Researcher: What is the target, and where does the binder sit on it?

Modeller: It is an SCP domain-containing protein from the Peronosporaceae, possibly one domain of a longer chain. The site is an exposed strand edge flanked by loops and helices. Every structure and binding effect here is a computational prediction, with no experimental measurement behind it.

Researcher: The target sequence is: MTVTQSAVALLLVLAATSNGASEAANLRQVQRNLGDATYTQSDDYFSAMLDAVNKERGANGLSALCMNKKLQAAAQRHSDDQAKHNFMAHDGSDGSTMSQRVTDASYKWNAVAENVAAGQVDVDAVMKSWMNSPGHRANILGADYTMFGTAYAYNADSTYTHYWTQDFGAGSTEECDSSDSTQQNAAVQN

The starting binder, an 85-residue miniprotein, is: MYYEIYEEGGLLYVILAYTLKDDDDDDEELIKEVERELSKAMYELIKNDKELAKDAIMSSQVIREGDNIIIIMVAVLDLSLFKRR

Predicted complex (target, then binder):
């Protein structure tokens, strides 16, 4: 009965392995059967995250956010930075602050916010964590924001493995992404 | 600087906030300085628990409100697995 518990002693926990057969796949590089499938099903993080945010906003009487590629670039820079350098913080490994990364992406903002998360394995898990936290929920439900960018990065060799970023913005000269082969224009409704 | 730290249900909560007064024209540099100070304070408060956390969430926001600029930073660390290992 050591399969579920003892395999995790190497990795700190209940990285449950099924009964006897999956040990090498779960803890090593050769996770073809389960890890890859879970990963593939989560490939559309951007749409799922926007939909989840806008569902919560609609439930609270707020206007939907639209995607903005500059905010998305700032978010991706930060998720990549955290995953690559194995840390979690709002400041980047290069000393950049959250507001500076948004400005570096050429987004001209009047208000900006960021949520980061590390460890959660999918959008549902991270949204649950954020919505159950007063400060993080406040960013998601911020009435001043009109635009959104989000990102995800993965590093199996890092402490948390999964690194999520949401950047929220308001900027009078900035625009929603439009007609970019996505269905975001169908998701924007009051 | 406002701060609040508490632990509940295996989670560690750290909340920092700072309000800038509207006393100059170069708000971007002041905002960056406050963000860096809050990030430093957050790091010092959570650094020992962060390596033990199963997962974590953090938020930051910069809000202009009247004559004030409010900067808030929050961390929640899930320590439920080991608590202090």
């Amino acid at each position: 009965m050591t399969v579920t518990q003892s395999a995790v002693a190497l990795l700190l926990v209940l990285a449950a392995t099924s009964n006897g057969a999956s040990e090498a796949a779960n803890l090593r590089q050769v996770q073809r059967n389960l890890g890859d499938a879970t990963y593939t099903q989560s490939d559309d993080y951007f749409s799922a995250m926007l939909d989840a945010v806008n569902k919560e906003r609609g439930a609270n009487g707020l206007s939907a956010l639209c995607m903005n590629k500059k905010l998305q670039a700032a978010a991706q820079r930060h998720s990549d930075d955290q995953a690559k350098h194995n840390f979690m913080a709002h400041d980047g490994s290069d000393g950049s602050t959250m507001s500076q990364r948004v400005t570096d992406a050429s987004y001209k903002w009047n208000a900006v916010a960021e949520n980061v998360a590390a460890g959660q394995v999918d959008v549902d898990a991270v949204m649950k964590s954020w919505m159950n936290s007063p400060g993080h929920r406040a960013n998601i439900l911020g009435a001043d924001y009109t635009m959104f960018g989000t990102a995800y990065a993965y590093n199996a060799d890092s402490t948390y493995t999964h690194y999520w970023t949401q950047d929220f913005g308001a900027g009078s000269t900035e625009e929603c992404d439009s007609s970019d082969s996505t269905q975001q224009n169908a998701a924007v409704q009051n | 600087m406002y701060y609040e730290i508490y632990e509940e249900g295996g989670l560690l909560y750290v909340i920092l906030a700072y309000t800038l007064k509207d006393d100059d024209d170069d708000d971007e540099e002041l905002i960056k300085e406050v963000e860096r100070e809050l990030s430093k304070a957050m790091y010092e408060l959570i650094k020992n628990d962060k390596e033990l956390a199963k997962d974590a969430i953090m938020s930051s926001q910069v809000i202009r409100e009247g004559d004030n600029i409010i900067i808030i930073m929050v961390a929640v660390l899930d320590l439920s697995l080991f608590k202090r290992r």

How do they meet?

Modeller: The binder's third strand pairs with the target's edge, with A56, M58, S60 and V62 making backbone hydrogen bonds to target A118, V116, E114 and V112 respectively. The binder's first helix reaches target D91 and T97 through Q100.

Researcher: The first trial edits the binder with I31->H/Q61->R/F82->I. I31 grazes target S99 and W109, Q61 touches A113 and hydrogen-bonds to N139, and F82 has no steady contact. Is complex formation favoured or disfavoured?

Modeller: Disfavoured, by prediction. No reliable pose emerges, so there are no new contacts to read, and no single edit can be blamed.

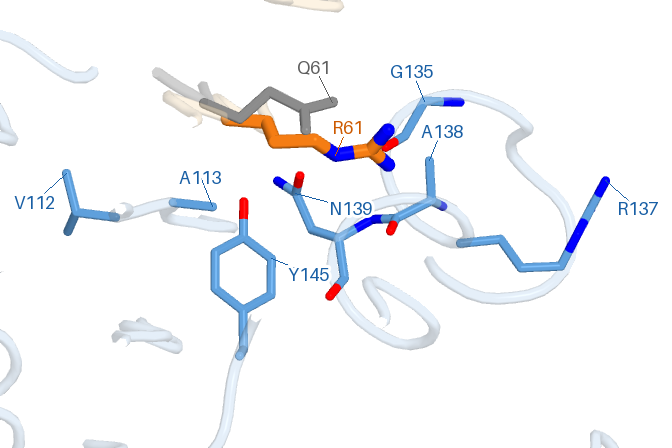
Q61->R near target A113, G135 and N139, with the old side chain gray, the new one orange and target residues blue. Only one of the repeated predictions is pictured each time, with dashes for its possible hydrogen bonds; the text follows the consensus of the predictions, so the two can differ.

Researcher: Suppose someone swaps in E35->R/A56->P. E35 hydrogen-bonds to target T97, M98 and S99, while A56 touches M88 and pairs with A118. Is that an upgrade?

Modeller: No, a large predicted downgrade, with no dependable pose. Either edit could be responsible: arginine reverses the charge of a hydrogen-bond acceptor, and proline lacks the backbone NH used in strand pairing.

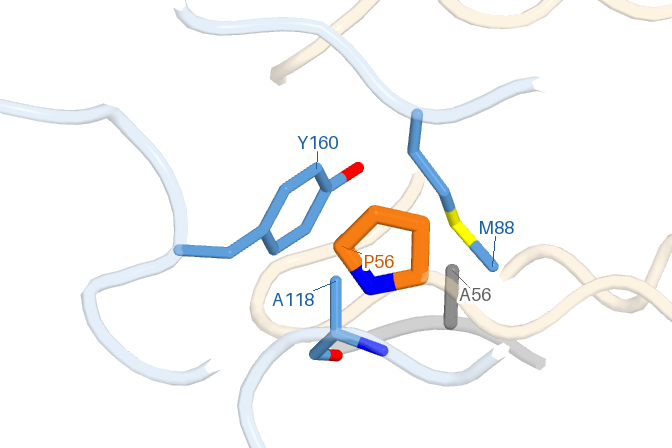
A56->P beside target M88, A118 and Y160.

Researcher: Could I57->L/Q61->E cost the binder some grip? I57 nestles among target A117, S129, W130 and H136, and Q61 bonds to N139.

Modeller: Yes, the predicted grip loosens, and the placement becomes uncertain. Leucine may fit that pocket less well than β-branched isoleucine, or glutamate may suit its neighbours less than glutamine.

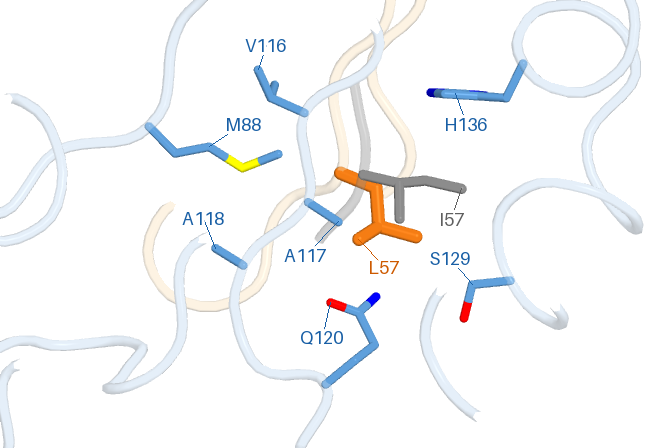
I57->L among target A117, S129 and H136.

Researcher: If the current lead, still the starting design, acquires E35->W/S60->Y, which way does binding move? E35 has its hydrogen-bond network, and S60 lies against target H90 while pairing with E114.

Modeller: Steeply downward, most likely. The model cannot settle on a pose. Tryptophan gives up the carboxylate's bonds, and either large ring might crowd the interface.

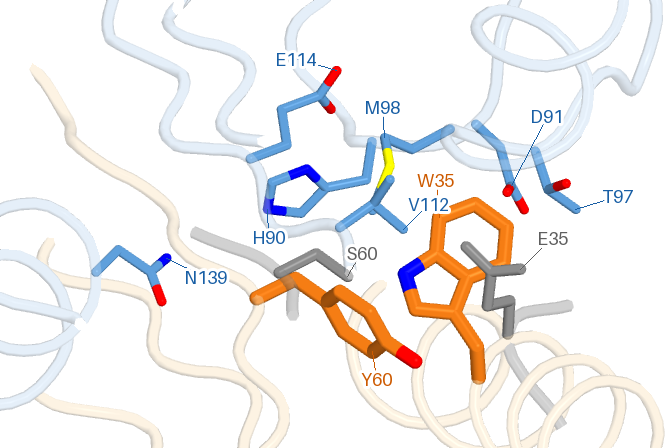
S60->Y and E35->W near target H90, T97, M98 and E114.

Researcher: Should R36->K/S60->I go into an affinity-maturation round? R36 only brushes target D91, G95, T97 and Q100, and S60 sits by H90 and E114.

Modeller: Yes, the pair is predicted to boost binding, and it becomes the current lead. K36 hydrogen-bonds to the backbone of target G95 and rests on T97. I60 keeps the backbone bonds and adds side-chain contact with M98 and E114. Isoleucine suits strands and probably fills space serine leaves empty, though either edit may contribute.

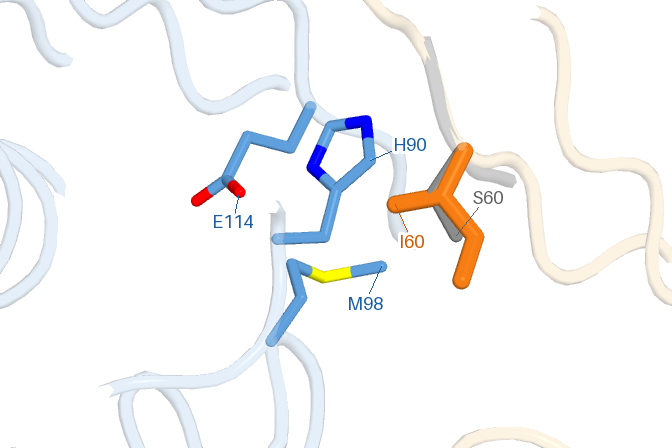
S60->I against target H90, M98 and E114.

Researcher: Next is E8->K/I57->E/I72->L. E8 and I72 make no steady target contact, and I57 occupies the pocket by target W130. Does this favour or disfavour the complex?

Modeller: The prediction disfavours it. E57 hydrogen-bonds to target S129 and still touches H136, but loses A117 and W130. K8 and L72 stay off the target, while binder V74 gains contact with G135. A new hydrogen bond probably cannot repay putting a charge in a partly nonpolar pocket, although the other edits could matter through the fold.

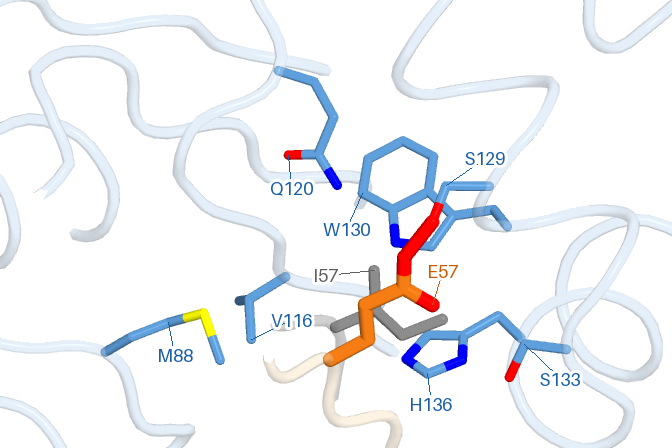
I57->E near target S129, W130 and H136.

Researcher: Would E4->Y/L11->I/E35->V be an upgrade? E4 and L11 have no lasting target contact, and E35 bonds to target T97 through S99.

Modeller: No, it is modelled as a severe downgrade, without a trustworthy pose. Valine cannot make glutamate's side-chain hydrogen bonds, which is a plausible cause, but the other edits remain suspects.

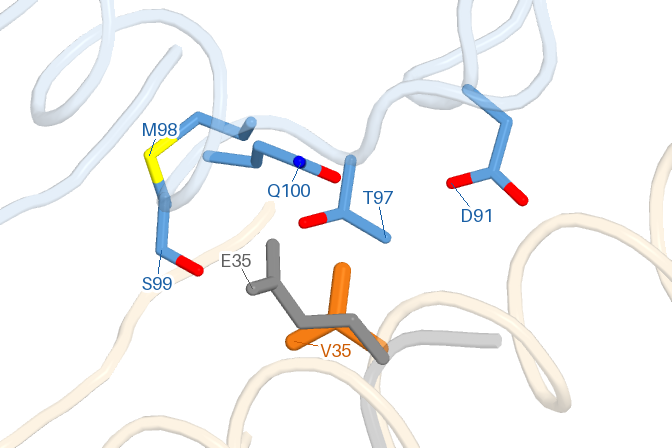
E35->V facing target T97, M98 and S99.

Researcher: Could K54->W/D55->T/I60->D weaken the hold? K54 skims target Y160, D55 touches Q120, and I60 contacts H90, M98 and E114.

Modeller: Yes, the computed hold weakens greatly, and no pose is convincing. Aspartate would put a negative charge beside target E114 and nonpolar M98, which looks unfavourable, though it is not tested alone.

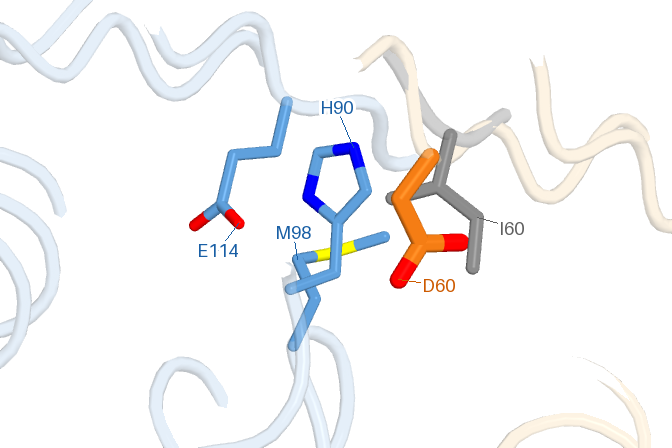
I60->D beside target H90, M98 and E114.

Researcher: Where does binding go with M58->K/V62->S? M58 lies across target M88, A89, H90 and V116, and V62 touches W109 and V112.

Modeller: Far downward, the prediction says, with the docking left unresolved. Both edits replace nonpolar side chains with polar ones, so the paired strand probably loses much of its hydrophobic support.

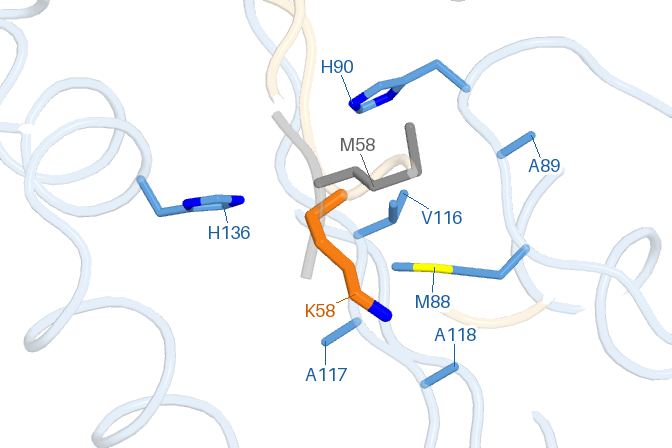
M58->K among target M88, A89, H90 and V116.

Researcher: Does E4->F alone belong in the maturation round? E4, on the binder's first strand, has no steady target contact.

Modeller: No, it seems to undermine predicted binding badly, leaving no credible pose. The contacts don't explain this. An aromatic residue here may disturb the binder's fold or its docking. It also means that E4->Y could account for the earlier loss alongside E35->V.

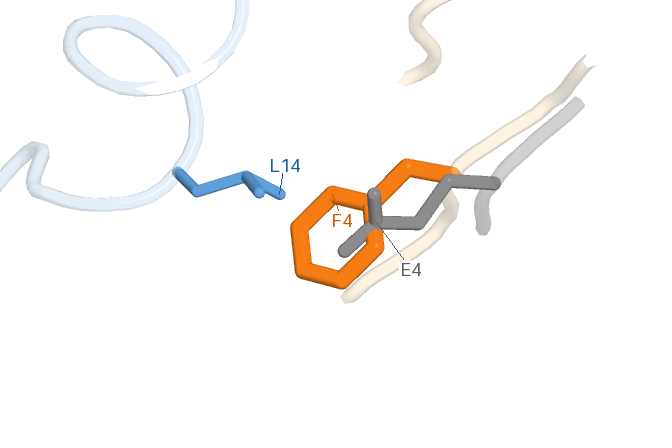
E4->F with target L14.

Researcher: Is complex formation favoured by V62->F alone? V62 touches target W109 and V112 at the end of the paired stretch.

Modeller: Strongly favoured in the prediction, and this is now the current lead. F62 contacts target M98 and S99 as well as W109 and V112. The pose shifts: position 62 no longer shows its backbone pairing with V112, while the backbones of binder A56 and I60 gain hydrogen bonds to target Q120 and N139 respectively. The ring probably fills a hydrophobic recess that valine only partly reaches.

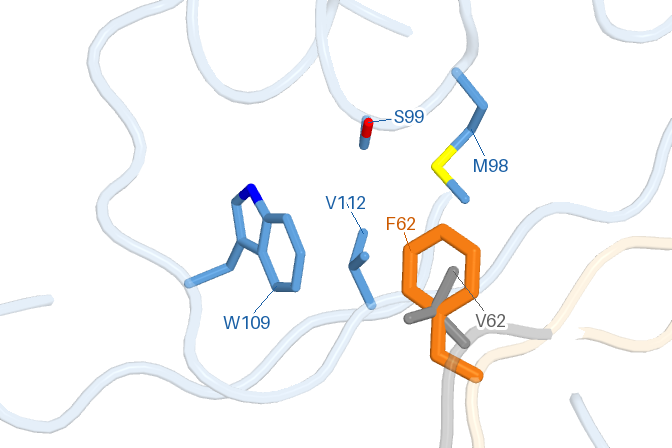
V62->F among target M98, S99, W109 and V112.

Researcher: Suppose we add K32->V/D49->E/Q61->R. K32 hydrogen-bonds to target Q100, D49 has no steady contact, and Q61 now only grazes the area around A113 and N139. An upgrade?

Modeller: Yes, a predicted upgrade, and all three edits carry forward. R61 hydrogen-bonds to the backbone of target G135 and lies along A138 and N139. V32 touches Q100 without the hydrogen bond, and E49 stays free. Binder M58 gains contact with V116, while A56 loses its bond to Q120. Arginine's reach may help, but it also appears in the first trial's loss, so any benefit probably depends on the pose or the accompanying edits.

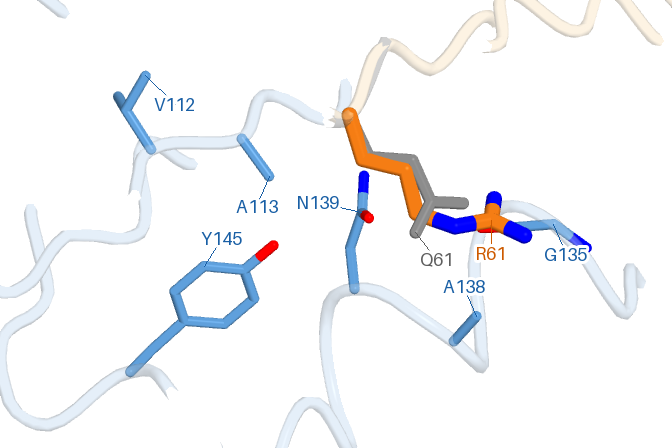
Q61->R beside target G135, A138 and N139.

Researcher: Could Y3->K/I60->L cost some grip? Y3 has no regular target contact, and I60 lies against target H90, M98 and E114.

Modeller: No, the predicted grip stays about as before, and the current lead stands. L60 keeps the backbone bonds and touches H90 and M98, giving up only the side-chain contact with E114. K3 stays off the target. A medium aliphatic residue seems to be enough at 60.

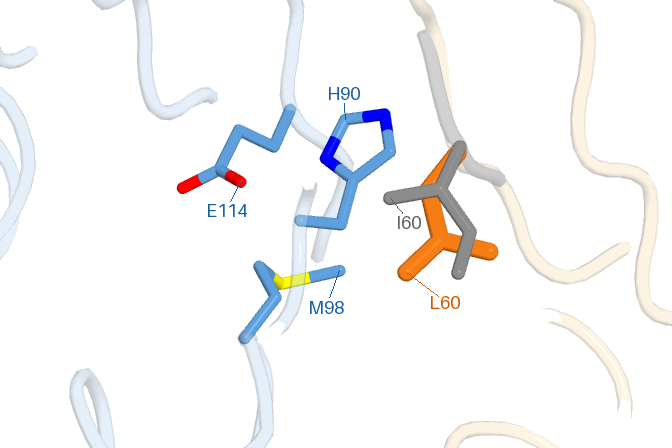
I60->L against target H90, M98 and E114.

Researcher: Which direction does E49->L/K54->T take binding? E49 makes no steady contact, and K54 just brushes target R28, Q31 and Y160.

Modeller: Probably nowhere; the prediction is about flat, so neither edit is kept. T54 settles against target L27, and L49 finds no partner. These peripheral positions appear to add little.

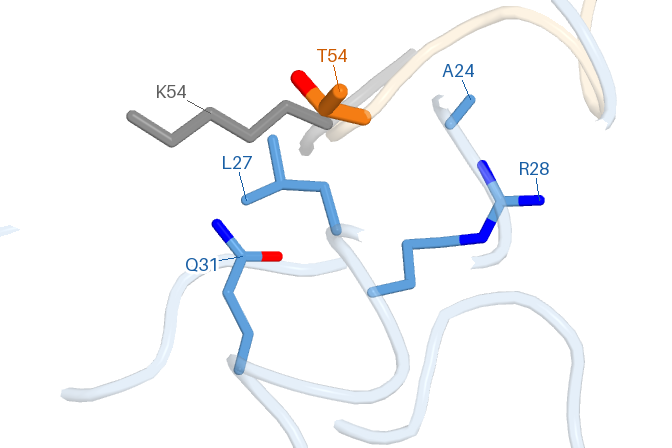
K54->T near target L27, R28 and Q31.

Researcher: Should K50->V/S59->L go into the maturation round? K50 hydrogen-bonds to the backbone of target M88 and, through its own backbone, to Y160. S59 touches H136, and its backbone bonds to H90 and H136.

Modeller: That is optional, since predicted binding is essentially unaffected, and the current lead stays. V50 loses the M88 bond but keeps the Y160 bond and leans on that residue. L59 keeps its backbone bonds and adds G135. Binder R61 gains target A113, while V74 loses H136. The gains and losses may cancel.

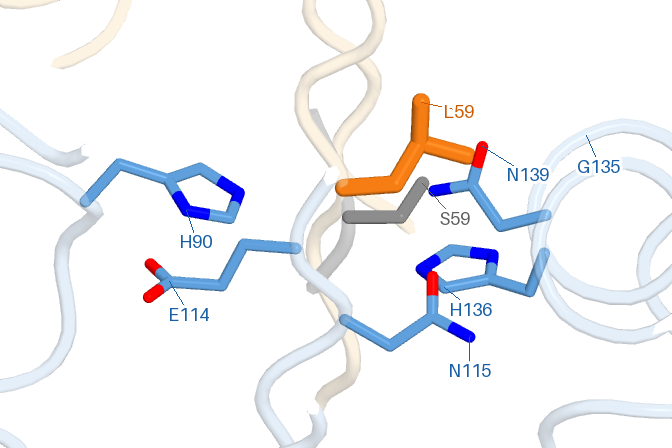
S59->L beside target H90, G135 and H136.

Researcher: Do A53->Y/S59->W favour or disfavour the complex? A53, in a loop, bonds through its backbone to target R28, and S59 sits against H136.

Modeller: They heavily disfavour it in the model, which finds no secure pose. Tryptophan may be too bulky where serine and leucine fit, though the tyrosine could also be responsible.

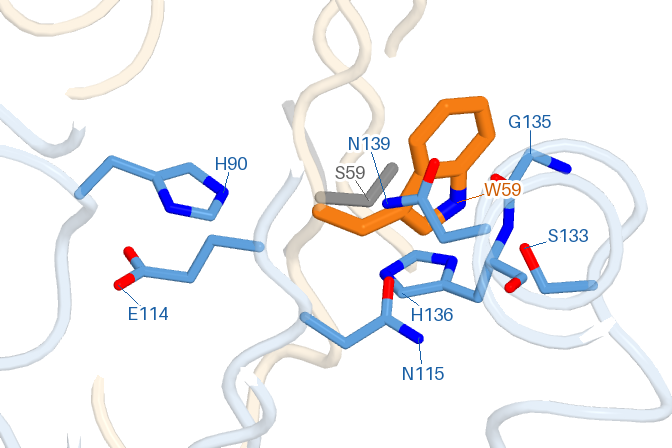
S59->W near target N115, G135 and H136.

Researcher: Would swapping in A56->I/S59->H be an upgrade? A56 touches target M88 and pairs with A118, and S59 bonds to H90 and H136.

Modeller: No, a predicted downgrade, despite added contacts. I56 reaches target Y160, while H59 adds N115, G135 and another hydrogen bond to H136. However, binder R61 loses its G135 bond and N139 contact, and V74 loses H136. The larger side chains may nudge their neighbours out of place.

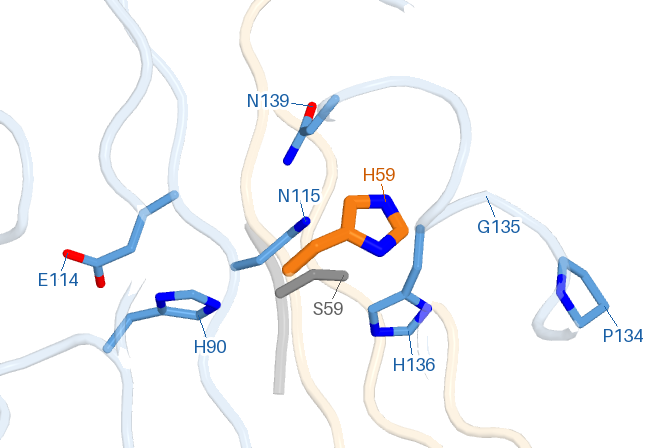
S59->H among target N115, G135 and H136.

Researcher: Could A56->F/M73->R loosen the grip? A56 sits by target M88 and A118, and M73, on the binder's fourth strand, touches H90.

Modeller: Yes, the predicted grip loosens sharply, and the pose shifts. F56 keeps M88 and the A118 pairing and adds Y160, while R73 still touches H90. Those contacts alone don't explain the drop. The ring may displace the strand, or arginine may be poorly tolerated where methionine sat.

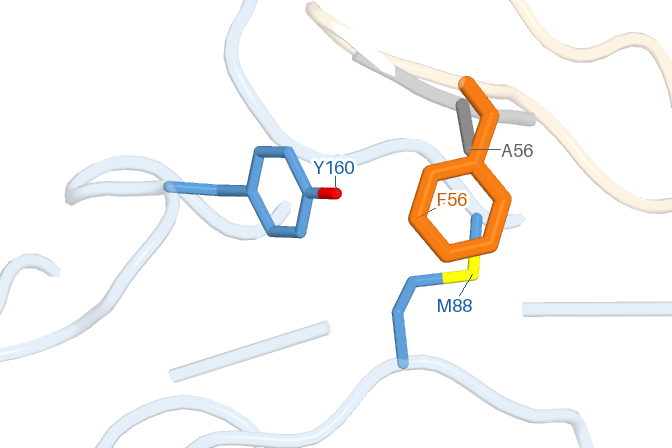
A56->F beside target M88 and Y160.

Researcher: Which design is best overall?

Modeller: The one carrying K32->V/R36->K/D49->E/S60->I/Q61->R/V62->F. It is predicted to bind far better than the start, with a confidently modelled interface.

Its sequence is: MYYEIYEEGGLLYVILAYTLKDDDDDDEELIVEVEKELSKAMYELIKNEKELAKDAIMSIRFIREGDNIIIIMVAVLDLSLFKRR

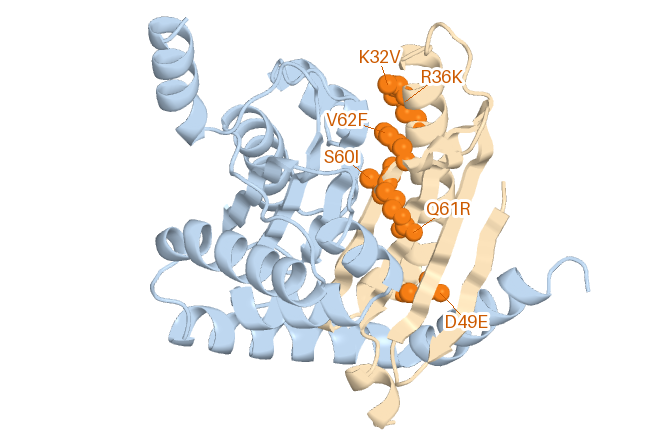
The final complex, with the target pale blue, the binder pale orange and side chains that differ from the start as orange spheres.

Researcher: So what does this target want from a binder?

Modeller: The predictions favour a strand paired with target A118, V116 and E114 and supported by nonpolar side chains. On the binder, that means isoleucine at 57 by target W130, methionine at 58 by M88, and isoleucine or leucine at 60 by M98. Phenylalanine at 62, against target W109, is the only gain traced to a single edit. The best model also keeps alanine at 56 and serine at 59, where leucine seems tolerated. Binder R61 reaches target G135, while E35, K36 and S39 supply polar support around target D91 through S99.

The predictions argue against charges at binder 57, 58 and 60, proline or bulk at 56, rings at 59, and replacing E35, though all of these come from combined edits. They also argue against an aromatic residue at binder position 4, even though E4 makes no steady contact with the target.